# A helical minibinder against a pyridoxamine 5'-phosphate oxidase family protein

The surface covered by the binder combined strand, loop and helix from a bacterial pyridoxamine 5'-phosphate oxidase family protein. It offered hydrophobic side chains bordered by acidic ones, and a polar stretch with threonines and an arginine. The binder was an 80-residue minibinder with four helices.

Target sequence: MSDDRQQVLKNIAGLFESQNLAVLSTQKDNQPYSNLVAFASSSDLKYFYFLTPNTTRKYEHLTANPKVSILVHDSQNKADDFYNAVSVTGTGVSEEIDKSMAQKALDLYLKKHPDLKDFSRAPTTAFIRISIKRYFMVNRFQNVVDVKP

Starting binder sequence: GKVNVALFFQAAGGQEMGQKYIKSFSPEERKVLIPAMENELEDMKELYEEQKDPKRKADLKEAIKILKALIAETKRLLAQ

This is the structural model for those sequences.
Amino acid sequence: MSDDRQQVLKNIAGLFESQNLAVLSTQKDNQPYSNLVAFASSSDLKYFYFLTPNTTRKYEHLTANPKVSILVHDSQNKADDFYNAVSVTGTGVSEEIDKSMAQKALDLYLKKHPDLKDFSRAPTTAFIRISIKRYFMVNRFQNVVDVKP
Amino acid sequence: GKVNVALFFQAAGGQEMGQKYIKSFSPEERKVLIPAMENELEDMKELYEEQKDPKRKADLKEAIKILKALIAETKRLLAQ
């Protein structure tokens, strides 16, 4: 791997460490839908995790089609966002995972989101893992970078 | 910092938050939360009408019942 790839992955990891919410994009019947999720990422950037009740529109979409994207950014509606803000899109495939079989991942998630502990224990709360195929990063100088984690 | 309760509710899901979380919010937070919960309720009603699997439809009916009760309790607490 080139030093450029490693620097891009480091920048993506830094963004994910600083941000708590991602835009999740799902679809059903060729209609896209977007909403916010509280996320955590694995340290190797291969996996993205979030919780959802199994009675939400996003959950219904995931059972119909597991192909998804996520968007994370650090824009804060500041004058210097065009110079300093970074955005990252990740595309991949979602899967509901068994919370009892995925304790390490759930612990990682709850370390980032400790207020969601009771929510995570509800039987109707699904734990979703996205296996990321590609990241696309736009940085401060309009560079678009395409990288596999 | 200040919690945007509408975003927190959207990101975490409404029905599983329960009465414990509603009681911990300020009156100002409850006032913001009520429209967010009502929007989620409308979404659940649409999902309920679209759902063809009897078991999933029953789960949605129960979730609607729970969210209605949570909205009513939040409004009651705001009215104190």

At the start, binder helices 1 and 2 lay over target L36, V37, A38, L116 and F119 and reached the acidic D115 and D118. Helices 3 and 4 covered the target's stretch from N54 to E60.

All structures and binding changes described here were computed, and none was measured in the lab. Each trial mutated the current lead, initially the starting design, and was compared with it.

## Around the rim of the site

Trial 1, Q10V/E46D/A63T, gave a poorer predicted binder. Binder Q10 had only grazed target L36 and K58, E46 had formed a salt bridge with target R57, and A63 had rested on target T55. The variant could not be placed on the target with confidence. A shorter acid might have fallen short of the arginine, or a branched threonine might have crowded T55, but the three mutations were not separated.

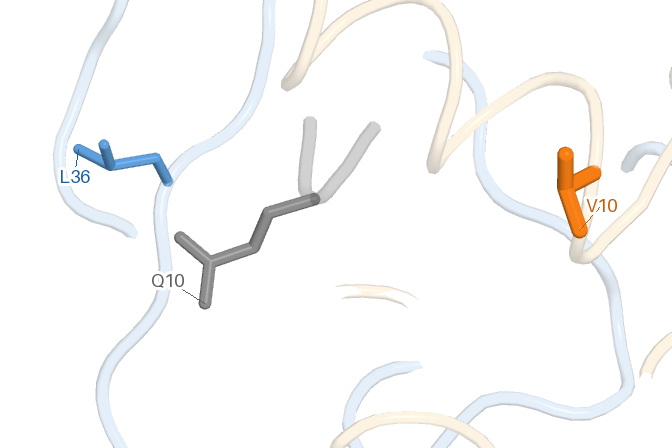
Q10V beside target L36, overlaid on the earlier design's pose, with the old side chain gray, the new one orange and target residues blue. Here and below, any dashes link polar atoms that lie close in one sampled model; a bond that most other predictions lack is treated as absent in the text.

With Y21K in trial 2, predicted binding was essentially unchanged. The helix 2 tyrosine had hydrogen-bonded to the backbone of target D115, whereas lysine found no lasting partner. Binder E16 also lost its contacts with target A122 and T124. These interactions seemed dispensable, and the starting design remained the lead.

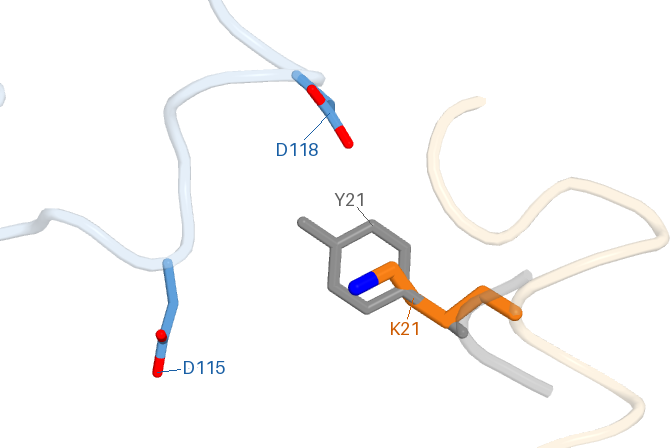
Y21K with target D115 and D118.

Trial 3 introduced L47Y in helix 3 and produced a poorer predicted binder. Leucine had nestled against target T56, R57 and E60, whose side chains offer carbon surface despite their polar groups. Tyrosine left no reliable binding pose, perhaps because its long, rigid ring did not fit that space.

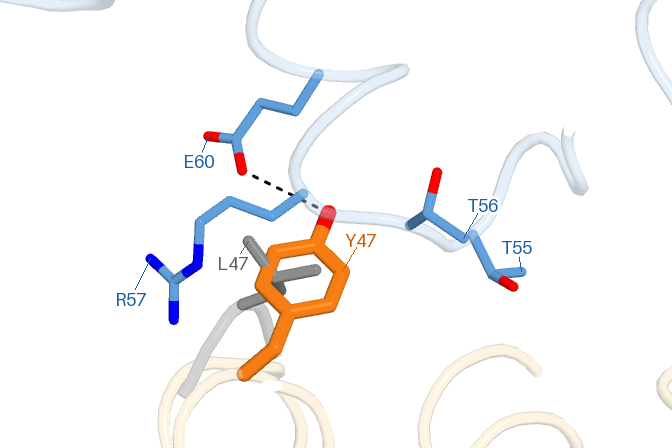
L47Y with target T55, T56, R57 and E60.

## The F119 patch and the N54 loop

E16Y, in trial 4, made a better predicted binder and became the current lead. The helix 2 glutamate had touched target F119 and A122 and hydrogen-bonded to T124. Tyrosine lay against target D118 and F119 and hydrogen-bonded to the F119 backbone. An aromatic ring plausibly suited this surface better than an acid close to D118.

The pose also shifted. Binder Q10 settled on target L36, binder A11 traded target V37 for L116, and binder Y21 lost its bond to target D115, so the gain may not have been entirely local.

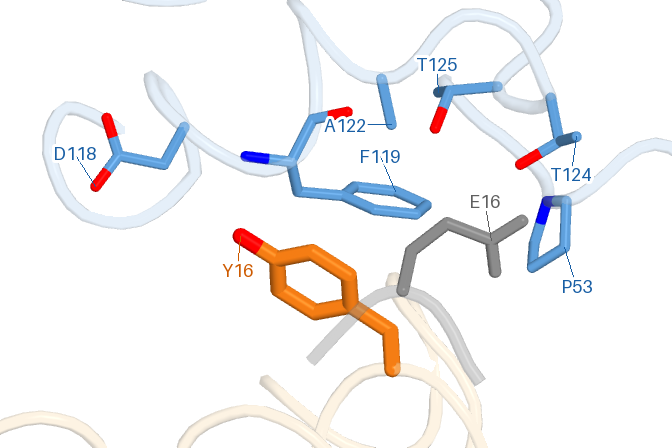
E16Y among target P53, D118, F119, A122 and T124.

Trial 5 added R56L in helix 4, and this better predicted binder took over as lead. Arginine had hydrogen-bonded to the backbone of target N54, leaned on Y59 and formed a salt bridge with E60. Leucine simply packed against N54 and Y59. Nearby, binder D59 gained a hydrogen bond to target N54 and contact with T124, while binder Q51 lost its bond to target E60 and binder E50 came close to that same acid. Compact hydrophobic packing, with the new contacts of binder D59, apparently outweighed the lost polar interactions.

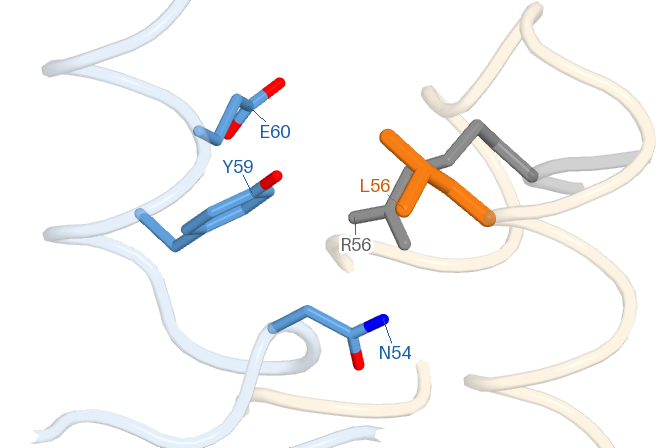
R56L with target N54, Y59 and E60.

## Charge pairs and helix 4

Trial 6 combined A12S/K20E/E50Q, and the result was a far poorer predicted binder. Serine kept little of the alanine's contact with target F119. Glutamate at binder position 20 gave up the salt bridge to target D118 and found no replacement. Glutamine at 50 removed a like-charge pairing with target E60 but hardly engaged it or K28. In helix 1, Q10 and A11 lost target L36 and L116 respectively, while L7 picked up L36. The charge reversal was a reasonable suspect, though it was not isolated.

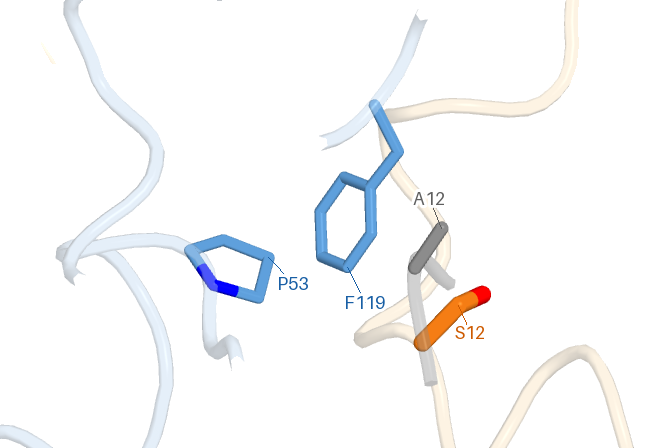
A12S with target P53 and F119.

D43R, in trial 7, also gave a far poorer predicted binder. The helix 3 aspartate had paired with target R57, and with arginine in its place no dependable pose emerged. Replacing an attraction with a bulky positive charge facing another was the likely cause.

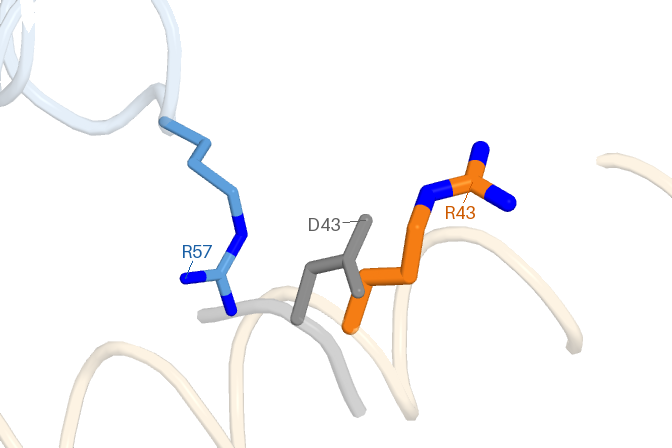
D43R with target R57.

In trial 8, L56R/D59N/A63D turned the lead into a much poorer predicted binder. The restored arginine touched target Y59 and regained its salt bridge with E60, but lacked the leucine's packing on N54. Asparagine at binder position 59 lost the aspartate's hydrogen bond to target N54 and only brushed the surface. Aspartate at 63 kept contact with target T55 and added a hydrogen bond. Elsewhere, binder A11 moved from target L116 to V37, and binder Q51 again bonded to target E60. Undoing R56L probably contributed, but the shares of the other mutations were unknown.

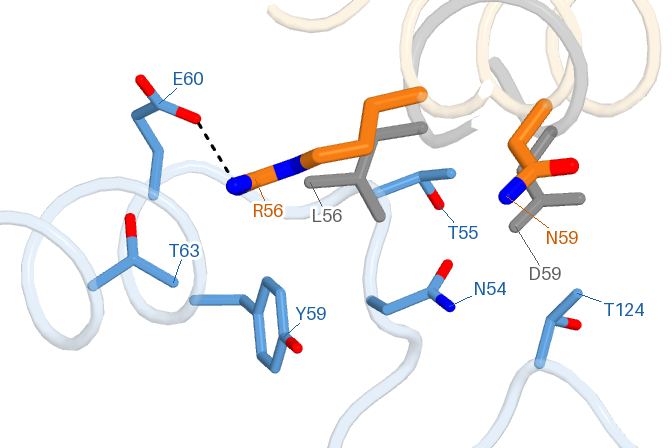
L56R/D59N with target N54, T55, Y59, E60 and T124.

## Packing against L21, L116 and T55

Trial 9 tested F8Y in helix 1, which proved a far poorer predicted binder. Phenylalanine had packed on target L116, and tyrosine touched both L116 and L21. Its neighbours rearranged: binder L7 lost target L21, Q10 lost L36, and A11 left L116 for L36 and V37, while A12 reached L116. In this setting the added hydroxyl gained no hydrogen bond to the target and may have disturbed the seating of the helix.

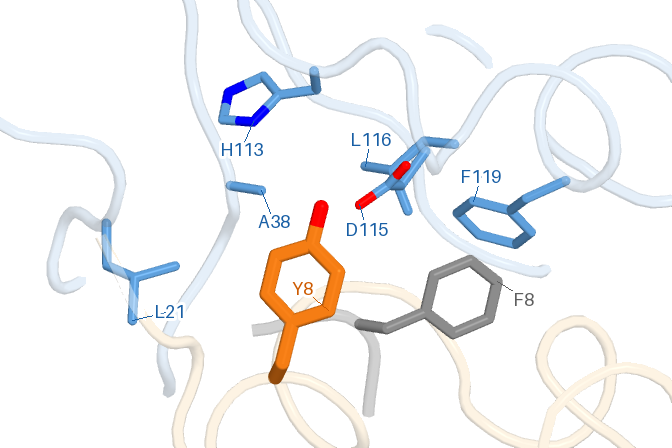
F8Y among target L21, A38, H113, D115, L116 and F119.

A far poorer predicted binder came from A63Y in trial 10. The helix 4 alanine had sat directly against target T55, and the tyrosine variant had no trustworthy pose. The helix probably passed too close to the loop to admit a ring.

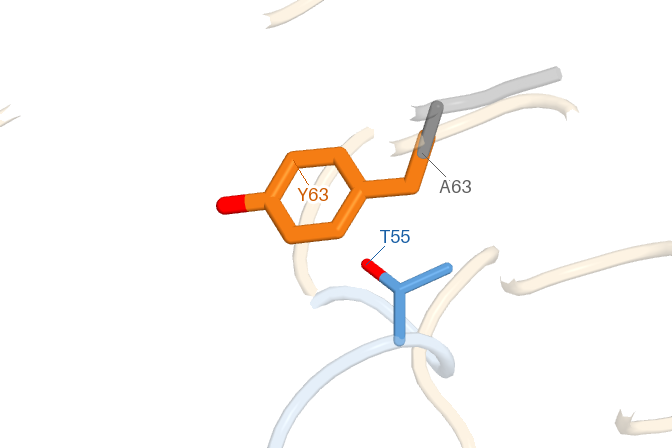
A63Y beside target T55, overlaid on the earlier design's pose.

Trial 11 made the same exchange in helix 1, A11Y, and it too was a much poorer predicted binder. Alanine had touched target L116. Tyrosine extended to target L21 and A38 as well, while binder Q10 lost target L36. Despite its wider reach, the ring may have kept the helix from lying close.

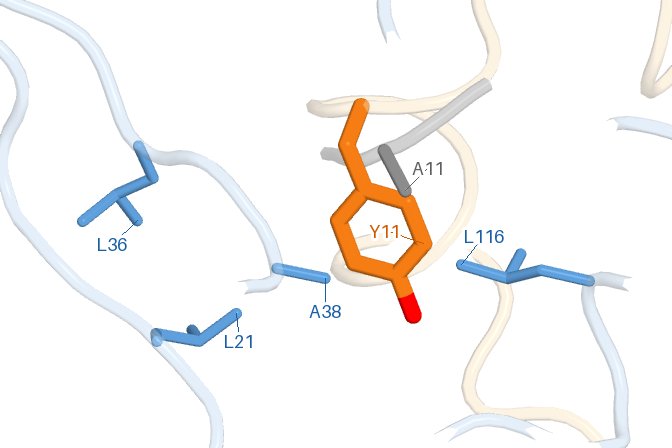
A11Y with target L21, L36, A38 and L116.

## Partners of R57, L21, D118 and F119

D43A made the design a poorer predicted binder in trial 12. Alanine could not form the salt bridge to target R57 and scarcely reached it. The loss was smaller than with D43R, consistent with removal of an attraction costing less than its conversion to a repulsion.

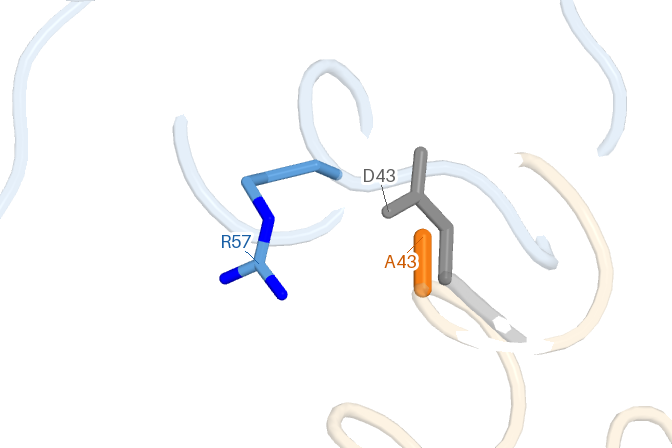
D43A with target R57.

In trial 13, L7F yielded a poorer predicted binder. Leucine and phenylalanine both packed on target L21 and A38, so the contacts did not explain the difference.

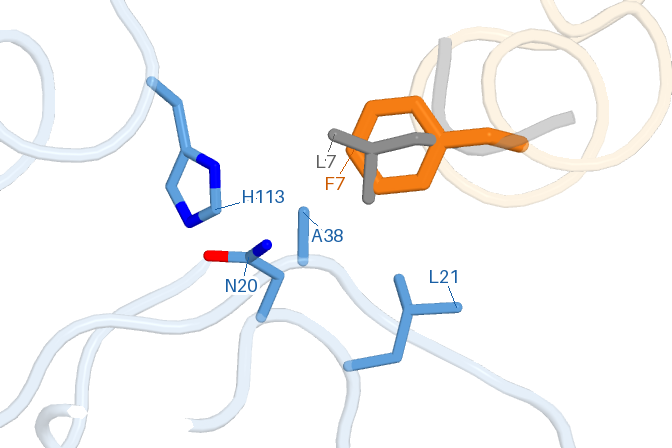
L7F with target N20, L21, A38 and H113.

Trial 14, K20Y, left a far poorer predicted binder. The helix 2 lysine had formed a salt bridge with target D118, and the pose became uncertain with tyrosine. Together with the earlier combination containing K20E, this suggested that the positive charge mattered, although the ring's bulk could also have interfered.

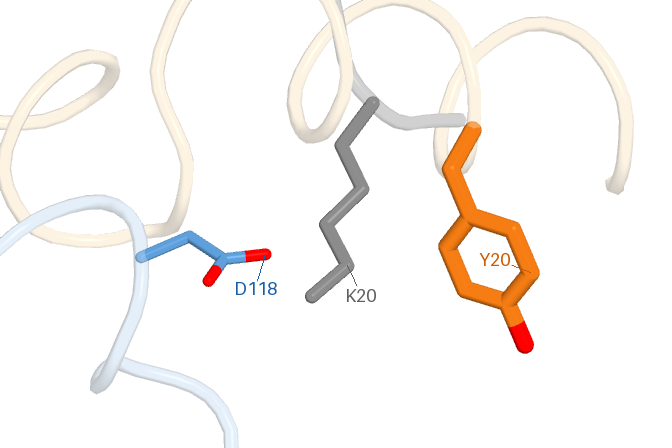
K20Y beside target D118, overlaid on the earlier design's pose.

On its own in trial 15, A12S was a poorer predicted binder. Serine still touched target F119 as alanine had, but a polar hydroxyl probably suited the aromatic surface less well, and serine is also less favorable in a helix. The drop was smaller than in trial 6, implying that K20E, E50Q or both had added to that loss.

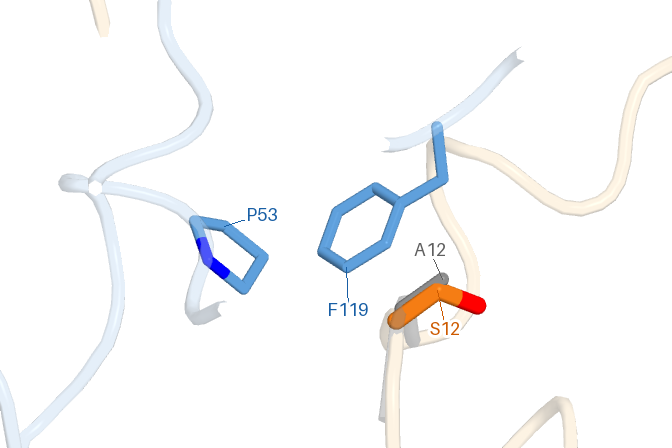
A12S with target P53 and F119.

## Helix 1 and the H113–D115 loop

Trial 16 brought together L7Y/F8Y/A12M and gave a better predicted binder, which replaced the lead. Binder L7 had packed on target L21 and A38. Y7 kept L21 and both packed against and hydrogen-bonded to target H113. At position 8, the phenylalanine's contact with target L116 gave way to tyrosine packing and hydrogen bonding with D115. Methionine at 12 maintained contact with target F119 through a longer, flexible hydrophobic side chain.

F8Y alone had been strongly unfavorable, so its effect evidently depended on its neighbours. Here both tyrosine hydroxyls had polar partners, which may explain the contrast with the single mutations L7F and F8Y. No one mutation could be credited, and all three were carried forward.

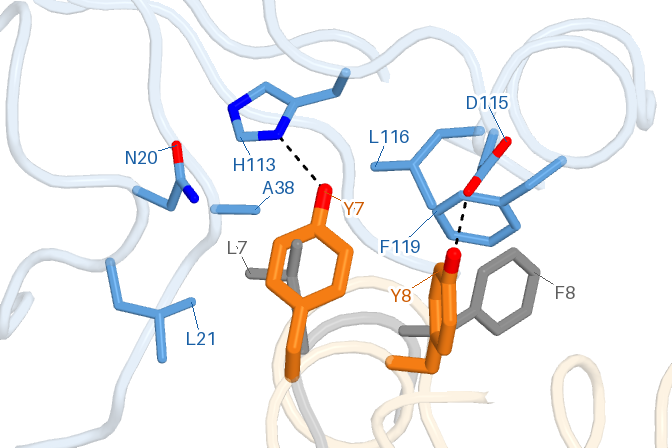
L7Y/F8Y among target L21, A38, H113, D115, L116 and F119.

## Near K28, A38 and F119

Trial 17 introduced E50K in helix 3 and was neither a clearly better nor a clearly poorer predicted binder, so the lead stood. Glutamate had by then formed a salt bridge with target K28 while lying near the like-charged E60. Lysine instead sat near the positive target K28 and R57. With both signs of charge nearby, neither side chain appeared to have a clear advantage.

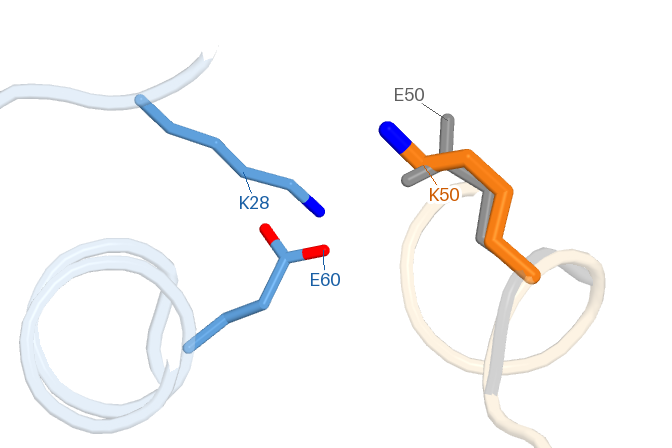
E50K with target K28 and E60.

With A11E in trial 18, the design became a far poorer predicted binder. Alanine had contacted only target L116. Glutamate packed on target A38, L51 and L116 and hydrogen-bonded to Y109 and the backbones of A38 and L51, while binder M12 gained target L116. Burying a charge probably cost more than those bonds returned. Since tyrosine had also fared badly here, limited room was a plausible common cause.

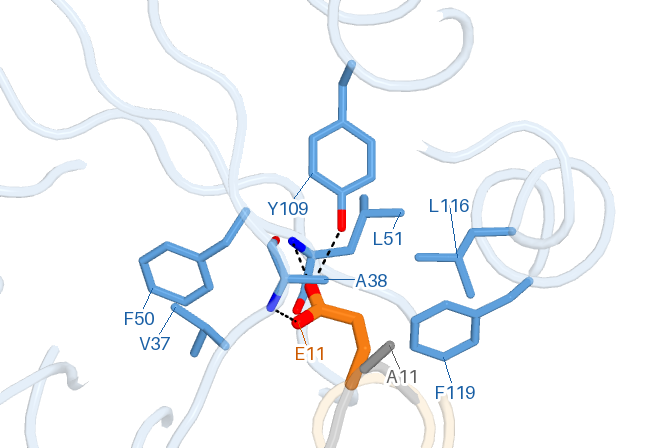
A11E among target V37, A38, L51, Y109 and L116.

Y16H, in trial 19, resulted in a much poorer predicted binder. Tyrosine had been packed against target F119, and the histidine variant could not be positioned reliably. Like the original glutamate, the smaller, more polar ring probably covered that hydrophobic surface less effectively.

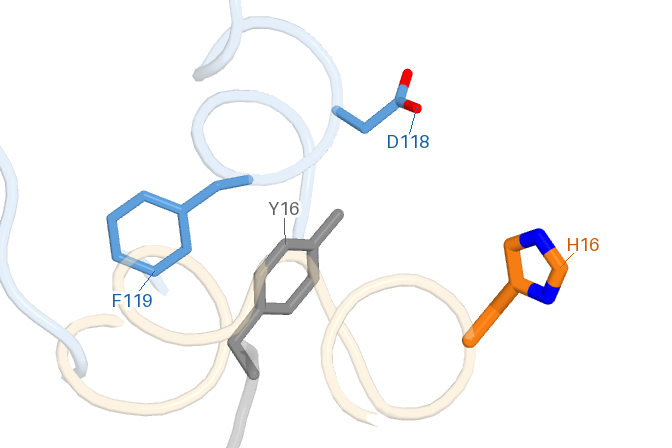
Y16H with target D118 and F119, overlaid on the earlier design's pose.

## What the target wanted from a binder

The best design came from trial 16 and carried L7Y/F8Y/A12M/E16Y/R56L. It was a far better predicted binder than the starting design, with a confidently modelled interface.

Its sequence: GKVNVAYYFQAMGGQYMGQKYIKSFSPEERKVLIPAMENELEDMKELYEEQKDPKLKADLKEAIKILKALIAETKRLLAQ

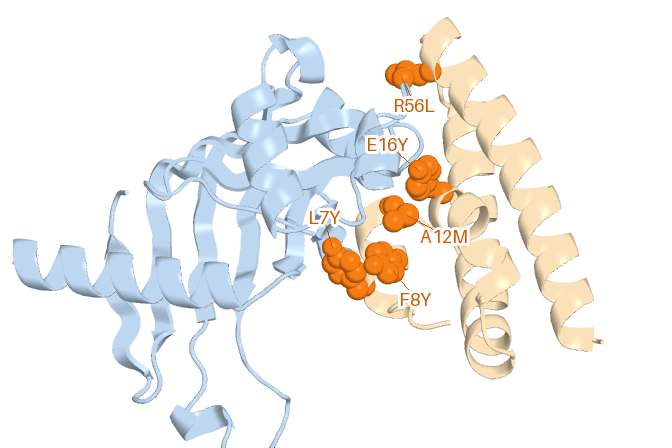
The final complex, with the target pale blue, the binder pale orange and side chains that differ from the start as orange spheres.

The predictions favored hydrophobic cover for target F119, with tyrosine at binder position 16 and a nonpolar residue at 12. Tyrosines at 7 and 8, bonded to target H113 and D115, were favored as a set with M12. Along the target's N54–E60 stretch, leucine was preferred to arginine at binder position 56 and to tyrosine at 47. Binder D59 and L60 also contacted this stretch, though neither was mutated alone.

The best-supported charge pairs were binder D43 with target R57 and binder K20 with target D118. Binder E46 also paired with R57, with less direct evidence of its value. Binder positions 21 and 50 each tolerated lysine.

The predictions argued against enlarging the alanines at binder positions 11 and 63, which faced target L116 and T55. They also disfavored small polar residues against target F119, a positive charge at binder position 43, and either L7F or F8Y on its own. Extra contacts often accompanied poorer predicted binding, and the favored side chains were those whose size and polarity appeared to match the surface they faced.